The target is a DUF4136 domain-containing protein from Chlorobiaceae, possibly just one domain of it: MPGGWTTFRSLSDSDQAVFREATSQLLGVKYEPLLVRTQVVAGMNYEYYCLAKVVAPKSTWYPVLVQIFKPLQGKAVVKQIIR

The starting binder is a nanobody (VHH): QVQLVESGGGLVQAGGSLRLSCAASGRIFSTGIVGWFRQAPGKEREIVGAIIWGGDVTYYADSVRGRVTISRDYAQNTVYLQMNSLKPEDTAVYYCAAFRIPISGGRSTGPGFDYWGQGTQVTVSS

In silico complex, binder last:
Amino acid sequence: MPGGWTTFRSLSDSDQAVFREATSQLLGVKYEPLLVRTQVVAGMNYEYYCLAKVVAPKSTWYPVLVQIFKPLQGKAVVKQIIR
Amino acid sequence: QVQLVESGGGLVQAGGSLRLSCAASGRIFSTGIVGWFRQAPGKEREIVGAIIWGGDVTYYADSVRGRVTISRDYAQNTVYLQMNSLKPEDTAVYYCAAFRIPISGGRSTGPGFDYWGQGTQVTVSS
Repeated sequence: MPGGWTTFRSLSDSDQAVFREATSQLLGVKYEPLLVRTQVVAGMNYEYYCLAKVVAPKSTWYPVLVQIFKPLQGKAVVKQIIR
Repeated sequence: QVQLVESGGGLVQAGGSLRLSCAASGRIFSTGIVGWFRQAPGKEREIVGAIIWGGDVTYYADSVRGRVTISRDYAQNTVYLQMNSLKPEDTAVYYCAAFRIPISGGRSTGPGFDYWGQGTQVTVSS
């Protein structure tokens, strides 16, 4: 039963842990999450406002949204990255 | 649109302090983010810290935590990076950048925009 989204806030230690868990397999881009908001579902939806940088010469930082779902049981997964 | 100009760089002895300024020409929205970045010779540009223009600091990198403070002055349209206890490894070109994600009805409507300054050199001698 989905709730509403919270406002954006700074990441707690648990928010950081969910981010790392879901993004640990992603390669080629460095993500720094700056803000997060959540929505209660059967589990938890997270939306992270991040700065991202392609791991390549001459790349620069750019903003993205990273959407993650943490199920009640199991590993957090990335659902969408919006650039 | 926003133009950013960094200033306050220079040569300083280890253990010293510097305050960098990021002066903006143009409006920074209250939900906008201003970040400080640095790039040492031969290294990738790294984030140092970030502040929400109308809010609080959201990030300090571990490498500088406890030694830097980000603040802003609304009247001067300026963000500051105060650096204390400087070390030779802090030698870099320092950049500020402004980022904005459009948010409507509590929902993000897309990635947003970024603007960068030209950088200011900080050199910390041993």

The site lies mostly on the target's strands, where Leu34, Leu35, Tyr49, Leu51, Pro63 and Leu65 offer a largely hydrophobic surface. Glu32 and Arg37 add charges, and loops contribute Phe8 and Trp61. The nanobody meets this surface with its three binding loops, CDR1 to CDR3, and part of its framework.

All structures and binding outcomes here are computed, not measured. Residues are numbered sequentially along each chain, without an antibody numbering scheme, and every substitution is in the binder.

## Design 1: T31D and D114A

If you make T31D and D114A in the starting binder, predicted binding goes up. In CDR1, Asp31 grazes target Tyr49, whereas threonine had no steady contact. In CDR3, Ala114 gives up aspartate's light touch on target Trp61 and Pro63, perhaps usefully removing a charge beside nonpolar rings. Binder Tyr59 also gains a hydrogen bond to target Glu32. Both substitutions carry forward, with the credit undivided.

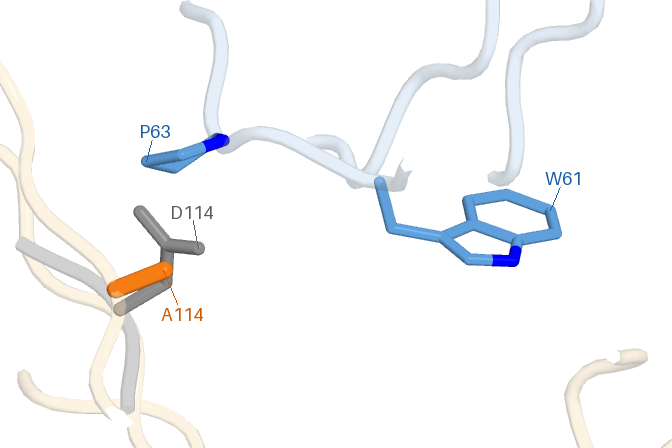
D114A beside target Trp61 and Pro63, with the old side chain gray, the new one orange and target residues blue. These views use one predicted model apiece and draw its polar contacts as dashes; some don't hold up in repeat predictions, and the text doesn't count them.

## Design 2: F29S and I52L

When it comes to F29S and I52L, modelled binding gets better. Position 29 in CDR1 has no steady target contact either way. In CDR2, Leu52 packs against target Leu35 as isoleucine did, but its different branching may let its neighbors settle: binder Ile33 now reaches Leu35 too, and the backbone of binder Thr58 hydrogen-bonds to target Ser10. This becomes the best design so far.

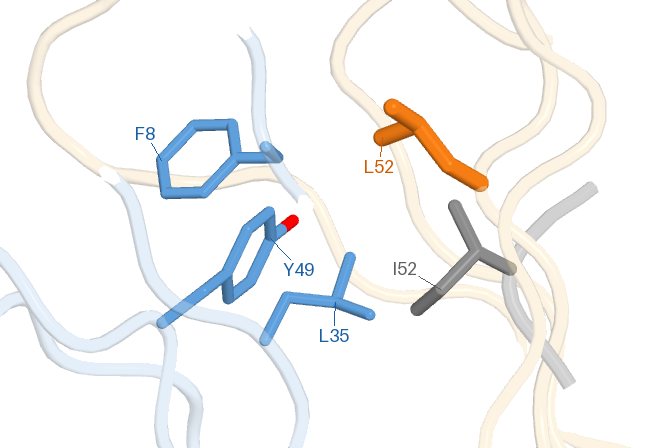
I52L with target Phe8, Leu35 and Tyr49.

## Design 3: L52I and Y59N

Grafting L52I and Y59N onto the best design so far greatly loosens its predicted grip. Ile52 still meets target Leu35. In CDR2, Tyr59 hydrogen-bonded to target Glu32 and lay against both it and Leu34; the shorter asparagine only brushes target Leu11 and Gln16. Binder Ile33 also loses Leu35. Either substitution could be responsible, and neither is kept.

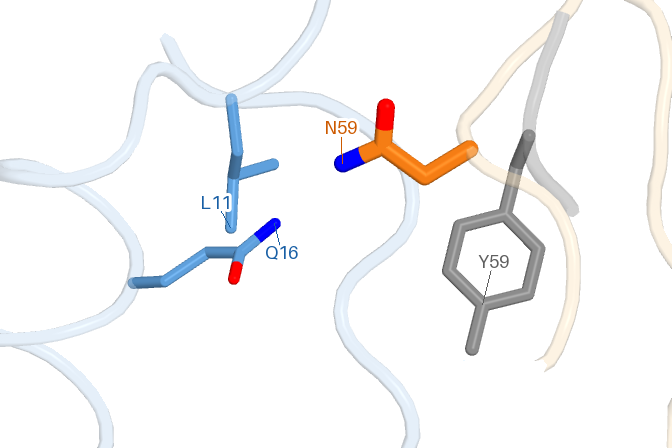
Y59N near target Leu11 and Gln16, with the old binder laid onto the new pose.

## Design 4: V57H and I101F

With V57H and I101F, the binder is expected to bind less readily. His57 in CDR2 trades valine's contact with target Phe8 for hydrogen bonds to Ser10, while binder Thr58 loses its own bond there. Phe101 in CDR3 spreads beyond isoleucine's contact with target Tyr49 to Pro63, Val64, Leu65, Ile82 and Arg83. Touching more residues does not guarantee a better fit, and the pair is dropped.

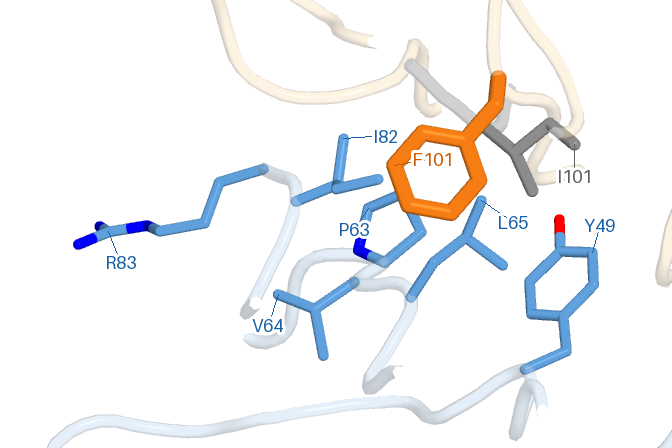
I101F with target Tyr49, Pro63, Val64, Leu65, Ile82 and Arg83.

## Design 5: I33T and T58I

The variant with I33T and T58I probably binds far less strongly. In CDR1, Ile33 spanned target Leu34, Leu35 and Tyr49; the smaller, more polar threonine keeps only Tyr49. Ile58 picks up both leucines but lacks the backbone bond to target Ser10. The new packing apparently cannot cover these losses, so the pair is discarded.

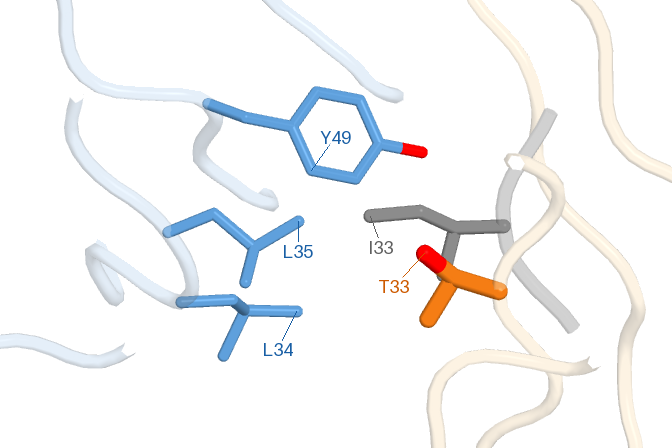
I33T with target Leu34, Leu35 and Tyr49.

## Design 6: I33A and I103V

If I33A and I103V were made, binding would probably be compromised. Ala33, like threonine, reaches target Tyr49 but neither leucine. In CDR3, Ile103 rested on target Ile82, whereas valine merely skims Leu65. Both substitutions remove carbon from hydrophobic contacts, a likely reason for the decline, and neither carries forward.

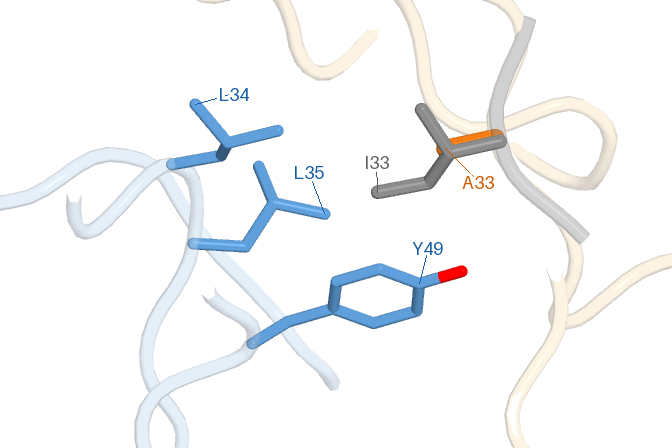
I33A with target Leu34, Leu35 and Tyr49.

## Design 7: G32K and Y59E

If you make G32K and Y59E, predicted binding drops sharply. Lys32 in CDR1 loses glycine's faint contact with target Tyr49. Glu59 keeps target Leu34 but loses the hydrogen bond and packing with target Glu32. A carboxylate normally cannot donate that bond, and the two negative charges may repel. The best design so far stands.

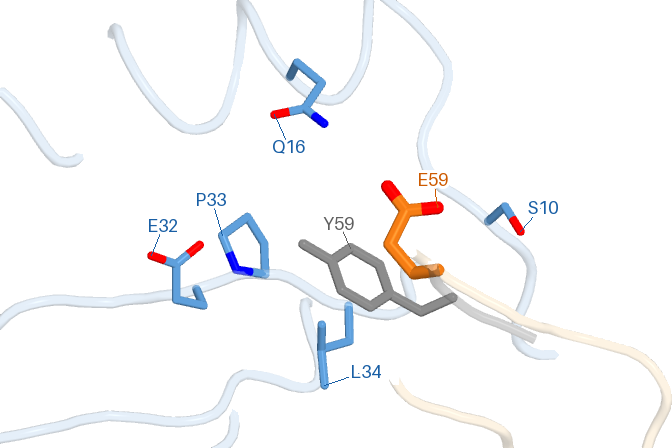
Y59E with target Ser10, Gln16, Glu32, Pro33 and Leu34.

## Design 8: D31T and L52I

As for D31T and L52I, both returns to starting residues, modelled binding gets worse. Asp31 had a backbone hydrogen bond to target Tyr49, which Thr31 only grazes. Ile52 keeps target Leu35, but binder Thr58 loses its bond to Ser10. Backbone bonds depend on loop position, so these side chains may act indirectly. Asp31 and Leu52 stay.

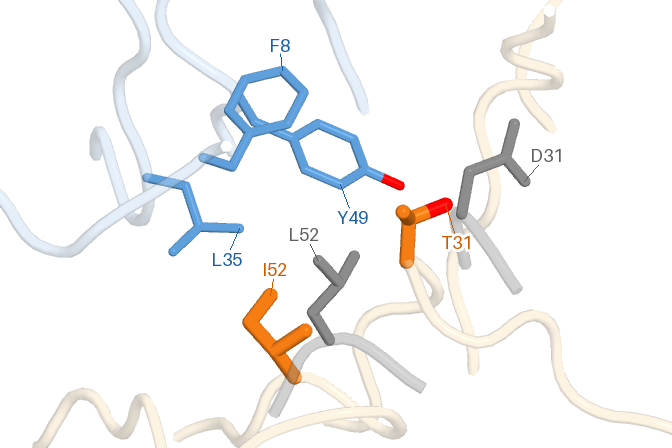
L52I and D31T with target Phe8, Leu35 and Tyr49.

## Design 9: Y59N and F113L

Grafting on Y59N and F113L leaves the predicted grip about the same. This time Asn59 packs on target Leu34 and hydrogen-bonds to its backbone, perhaps making up for the lost bond to Glu32. Leu113 in CDR3 brushes target Pro63, as phenylalanine did. Asparagine alone therefore seems unlikely to explain design 3, which also carried L52I. The pair is not adopted.

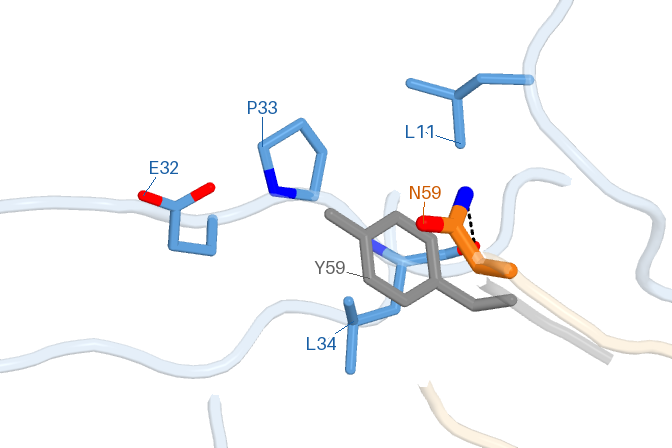
Y59N with target Leu11, Glu32, Pro33 and Leu34.

## Design 10: P111S and F113Y

Given P111S and F113Y, the binder is predicted to bind more readily. Neither proline nor serine at 111 holds a target contact, and Tyr113 only skims target Pro63, as before. Binder Ile101 gains target Pro63, Val64 and Arg83, which may reflect a resettled CDR3, though similar gains appear in designs that do not improve. This is now the best design so far.

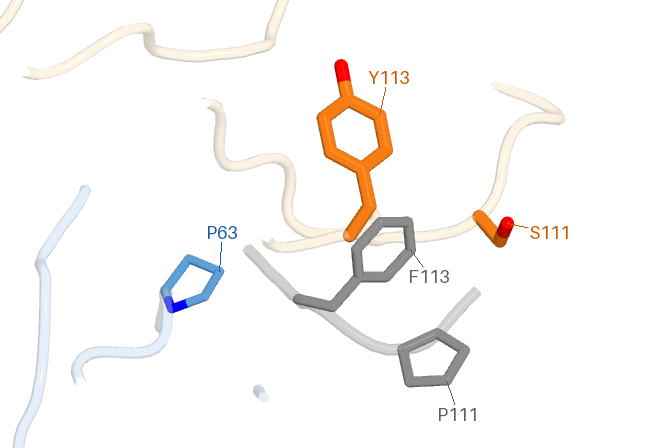
F113Y and P111S with target Pro63.

## Design 11: R100F and Y113S

The variant with R100F and Y113S probably binds about as strongly. In CDR3, Phe100 has the same glancing contact with target Tyr49 and Pro63 as arginine, and Ser113 grazes Pro63 as tyrosine did. Large chemical changes seem to matter little at these peripheral positions. Neither is retained.

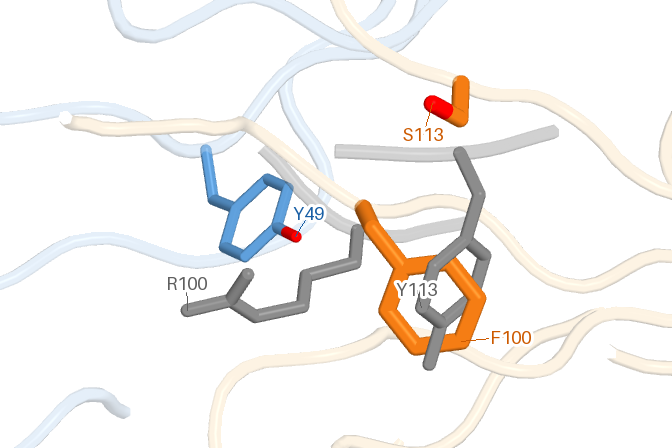
R100F and Y113S with target Tyr49.

## Design 12: L52I and Y59F

If L52I and Y59F were made, binding would probably be badly compromised. Phe59 still lies on target Leu34 but has no hydroxyl to bond with Glu32. Ile52 keeps target Leu35, while binder Asp31 loses its backbone bond to Tyr49. The missing hydroxyl is a plausible cause, but L52I has accompanied other declines. Both are set aside.

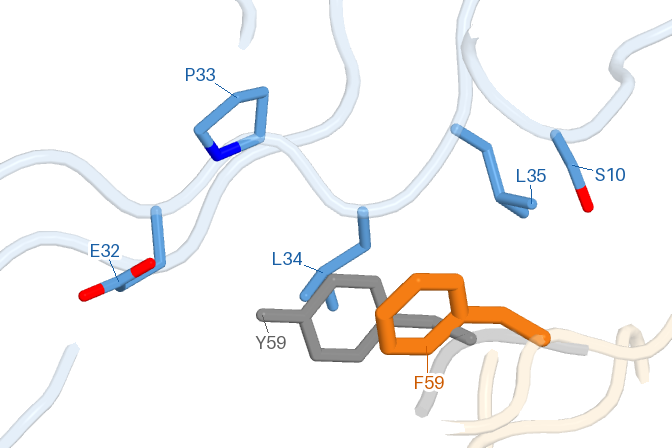
Y59F with target Ser10, Glu32, Pro33, Leu34 and Leu35.

## Design 13: G32N and Y59V

If you make G32N and Y59V, predicted binding goes down. Asn32 touches target Tyr49 as lightly as glycine did. Val59 packs against target Ser10 and Leu34 but cannot bond to Glu32, and binder Thr58 loses its bond to Ser10. With Leu52 intact here, the case for a hydrogen-bond donor at 59 grows, although G32N may contribute. The pair is dropped.

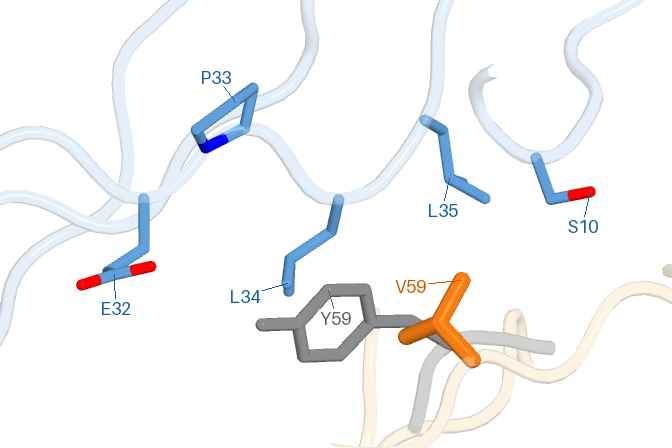
Y59V with target Ser10, Glu32, Pro33, Leu34 and Leu35.

## Design 14: R100F and G106T

When it comes to R100F and G106T, modelled binding stays about where it was. Phe100 again just brushes target Tyr49 and Pro63, and CDR3 position 106 has no steady contact as glycine or threonine. The interface is essentially unaltered, and the best design so far stands.

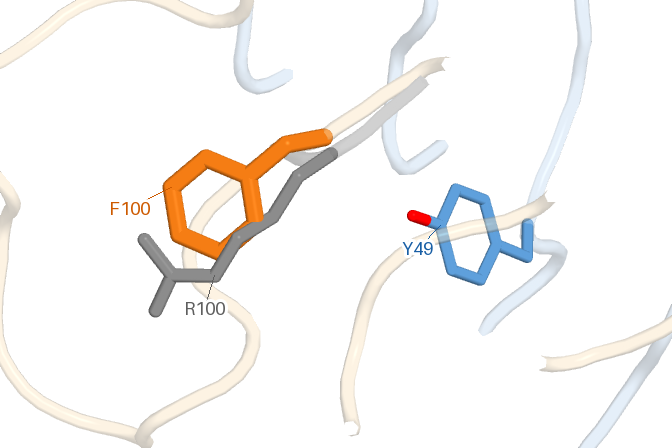
R100F with target Tyr49.

## Design 15: D31E and I33L

Grafting on D31E and I33L leaves the expected grip essentially unchanged. Glu31 preserves aspartate's charge and its backbone bond to target Tyr49. Leu33 keeps Tyr49 and exchanges target Leu34 for Leu51. Unlike alanine or threonine, leucine retains isoleucine's hydrophobic bulk, which may be why it is tolerated. Neither substitution carries forward.

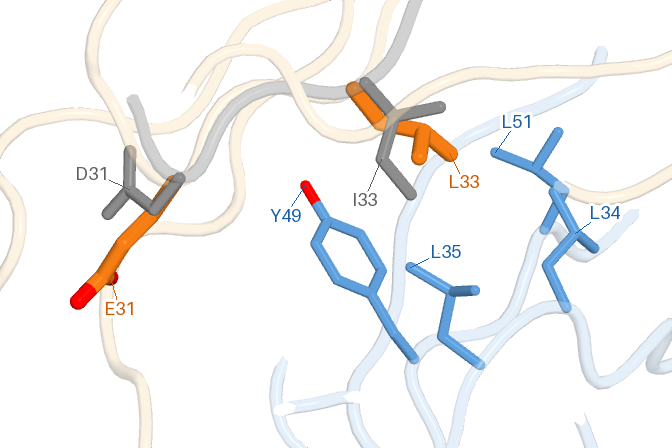
I33L and D31E with target Leu34, Leu35, Tyr49 and Leu51.

## Design 16: I33Q and F99N

With I33Q and F99N, the binder is predicted to bind far less readily. Ile33 covered target Leu34 and Tyr49, while Phe99 in CDR3 lay against target Leu51, Trp61 and Pro63. The variant cannot be placed reliably on the target, so its contacts are unknown. Polar amides presumably make poor partners for these hydrophobic patches. Both are rejected.

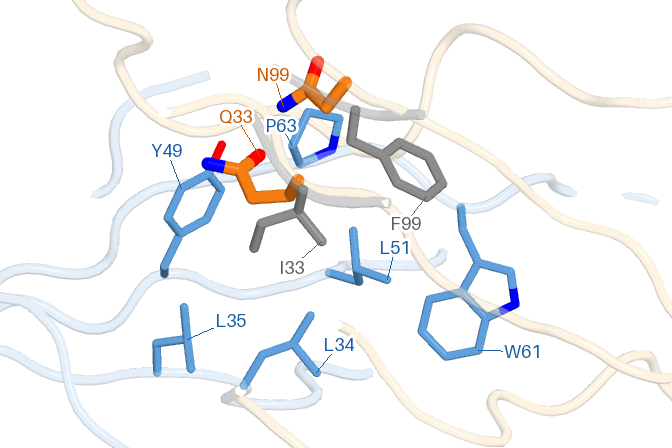
I33Q and F99N, laid onto the earlier design's pose, with target Leu34, Leu35, Tyr49, Leu51, Trp61 and Pro63.

## Design 17: Y59E and I103M

The variant with Y59E and I103M probably binds much less strongly. Met103 packs on target Leu65, which isoleucine only grazed. Glu59 again keeps target Leu34 without bonding to Glu32, and binder Thr58 loses Ser10. Two steep declines with different partners point toward glutamate at 59 as the problem. Neither substitution is kept.

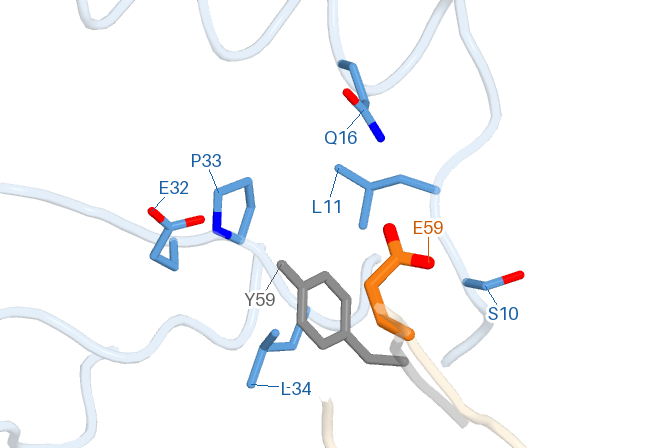
Y59E with target Ser10, Leu11, Gln16, Glu32, Pro33 and Leu34.

## Design 18: I33L and T58L

If I33L and T58L were made, binding would probably be severely compromised. Leu33 holds target Tyr49 but loses Leu34, and Leu58 only skims target Ser10, without the backbone bond. Since I33L was tolerated in design 15, suspicion falls on T58L. That design lost the Ser10 bond too, so a bulky side chain at 58 may be disrupting more than this bond. The pair is discarded.

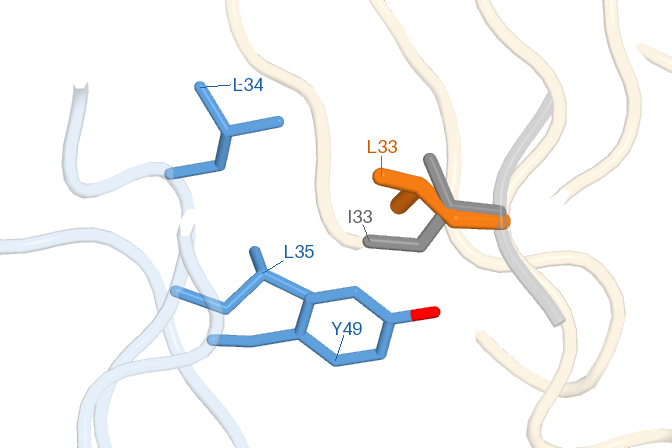
I33L with target Leu34, Leu35 and Tyr49.

## Design 19: R100F and R107S

If you make R100F and R107S, predicted binding goes up. Phe100 brushes target Tyr49 and Pro63 as arginine did, and CDR3 position 107 has no steady contact before or after, so contacts do not explain the gain. R100F made no clear difference in its other pairings, which hints at R107S or the combined removal of two positive charges near target Arg37 and Arg83. Both carry forward.

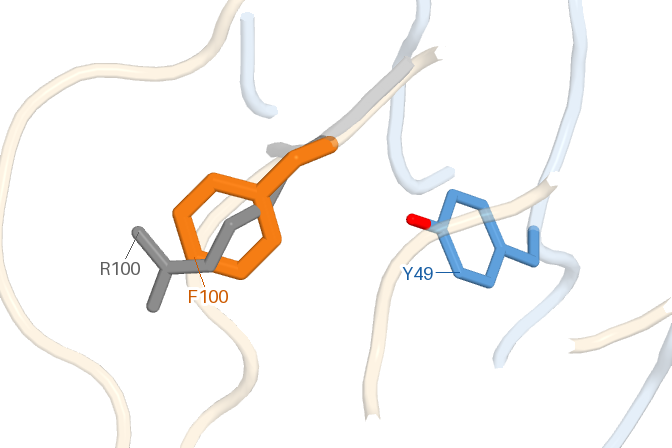
R100F with target Tyr49.

## What this target wants

Design 19 is the best overall, with far better predicted binding than the start and a confidently modelled interface. It carries F29S, T31D, I52L, R100F, R107S, P111S, F113Y and D114A: QVQLVESGGGLVQAGGSLRLSCAASGRISSDGIVGWFRQAPGKEREIVGAILWGGDVTYYADSVRGRVTISRDYAQNTVYLQMNSLKPEDTAVYYCAAFFIPISGGSSTGSGYAYWGQGTQVTVSS

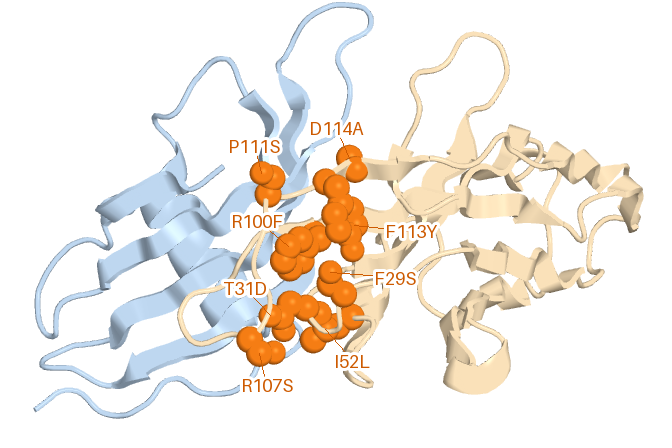
The final complex, with the target pale blue, the binder pale orange and side chains that differ from the start as orange spheres.

The predictions favor a hydrophobic center. Binder position 33 suits isoleucine or leucine against target Tyr49 and its neighboring leucines, and position 52 appears to prefer leucine against target Leu35. Binder Phe99 covers target Leu51, Trp61 and Pro63, supported by framework Phe37 and Trp116. Binder Ile101 reaches from target Tyr49 to Arg83, with Ile103 on target Phe8 and Tyr49.

Around that center, they favor hydrogen bonds. Binder Tyr59 donates one to target Glu32 while packing on Leu34, and asparagine can stand in through a different bond. The backbones of binder Asp31, Thr58 and Ser104 bond to target Tyr49, Ser10 and Arg37, respectively. Positions 100, 106 and 113 seem permissive.

The predictions argue against small or polar residues at 33, a polar replacement for Phe99, isoleucine at 52, bulky hydrophobic residues at 58, and acidic or purely nonpolar residues at 59. Because every substitution came with a partner, each of these preferences remains an inference.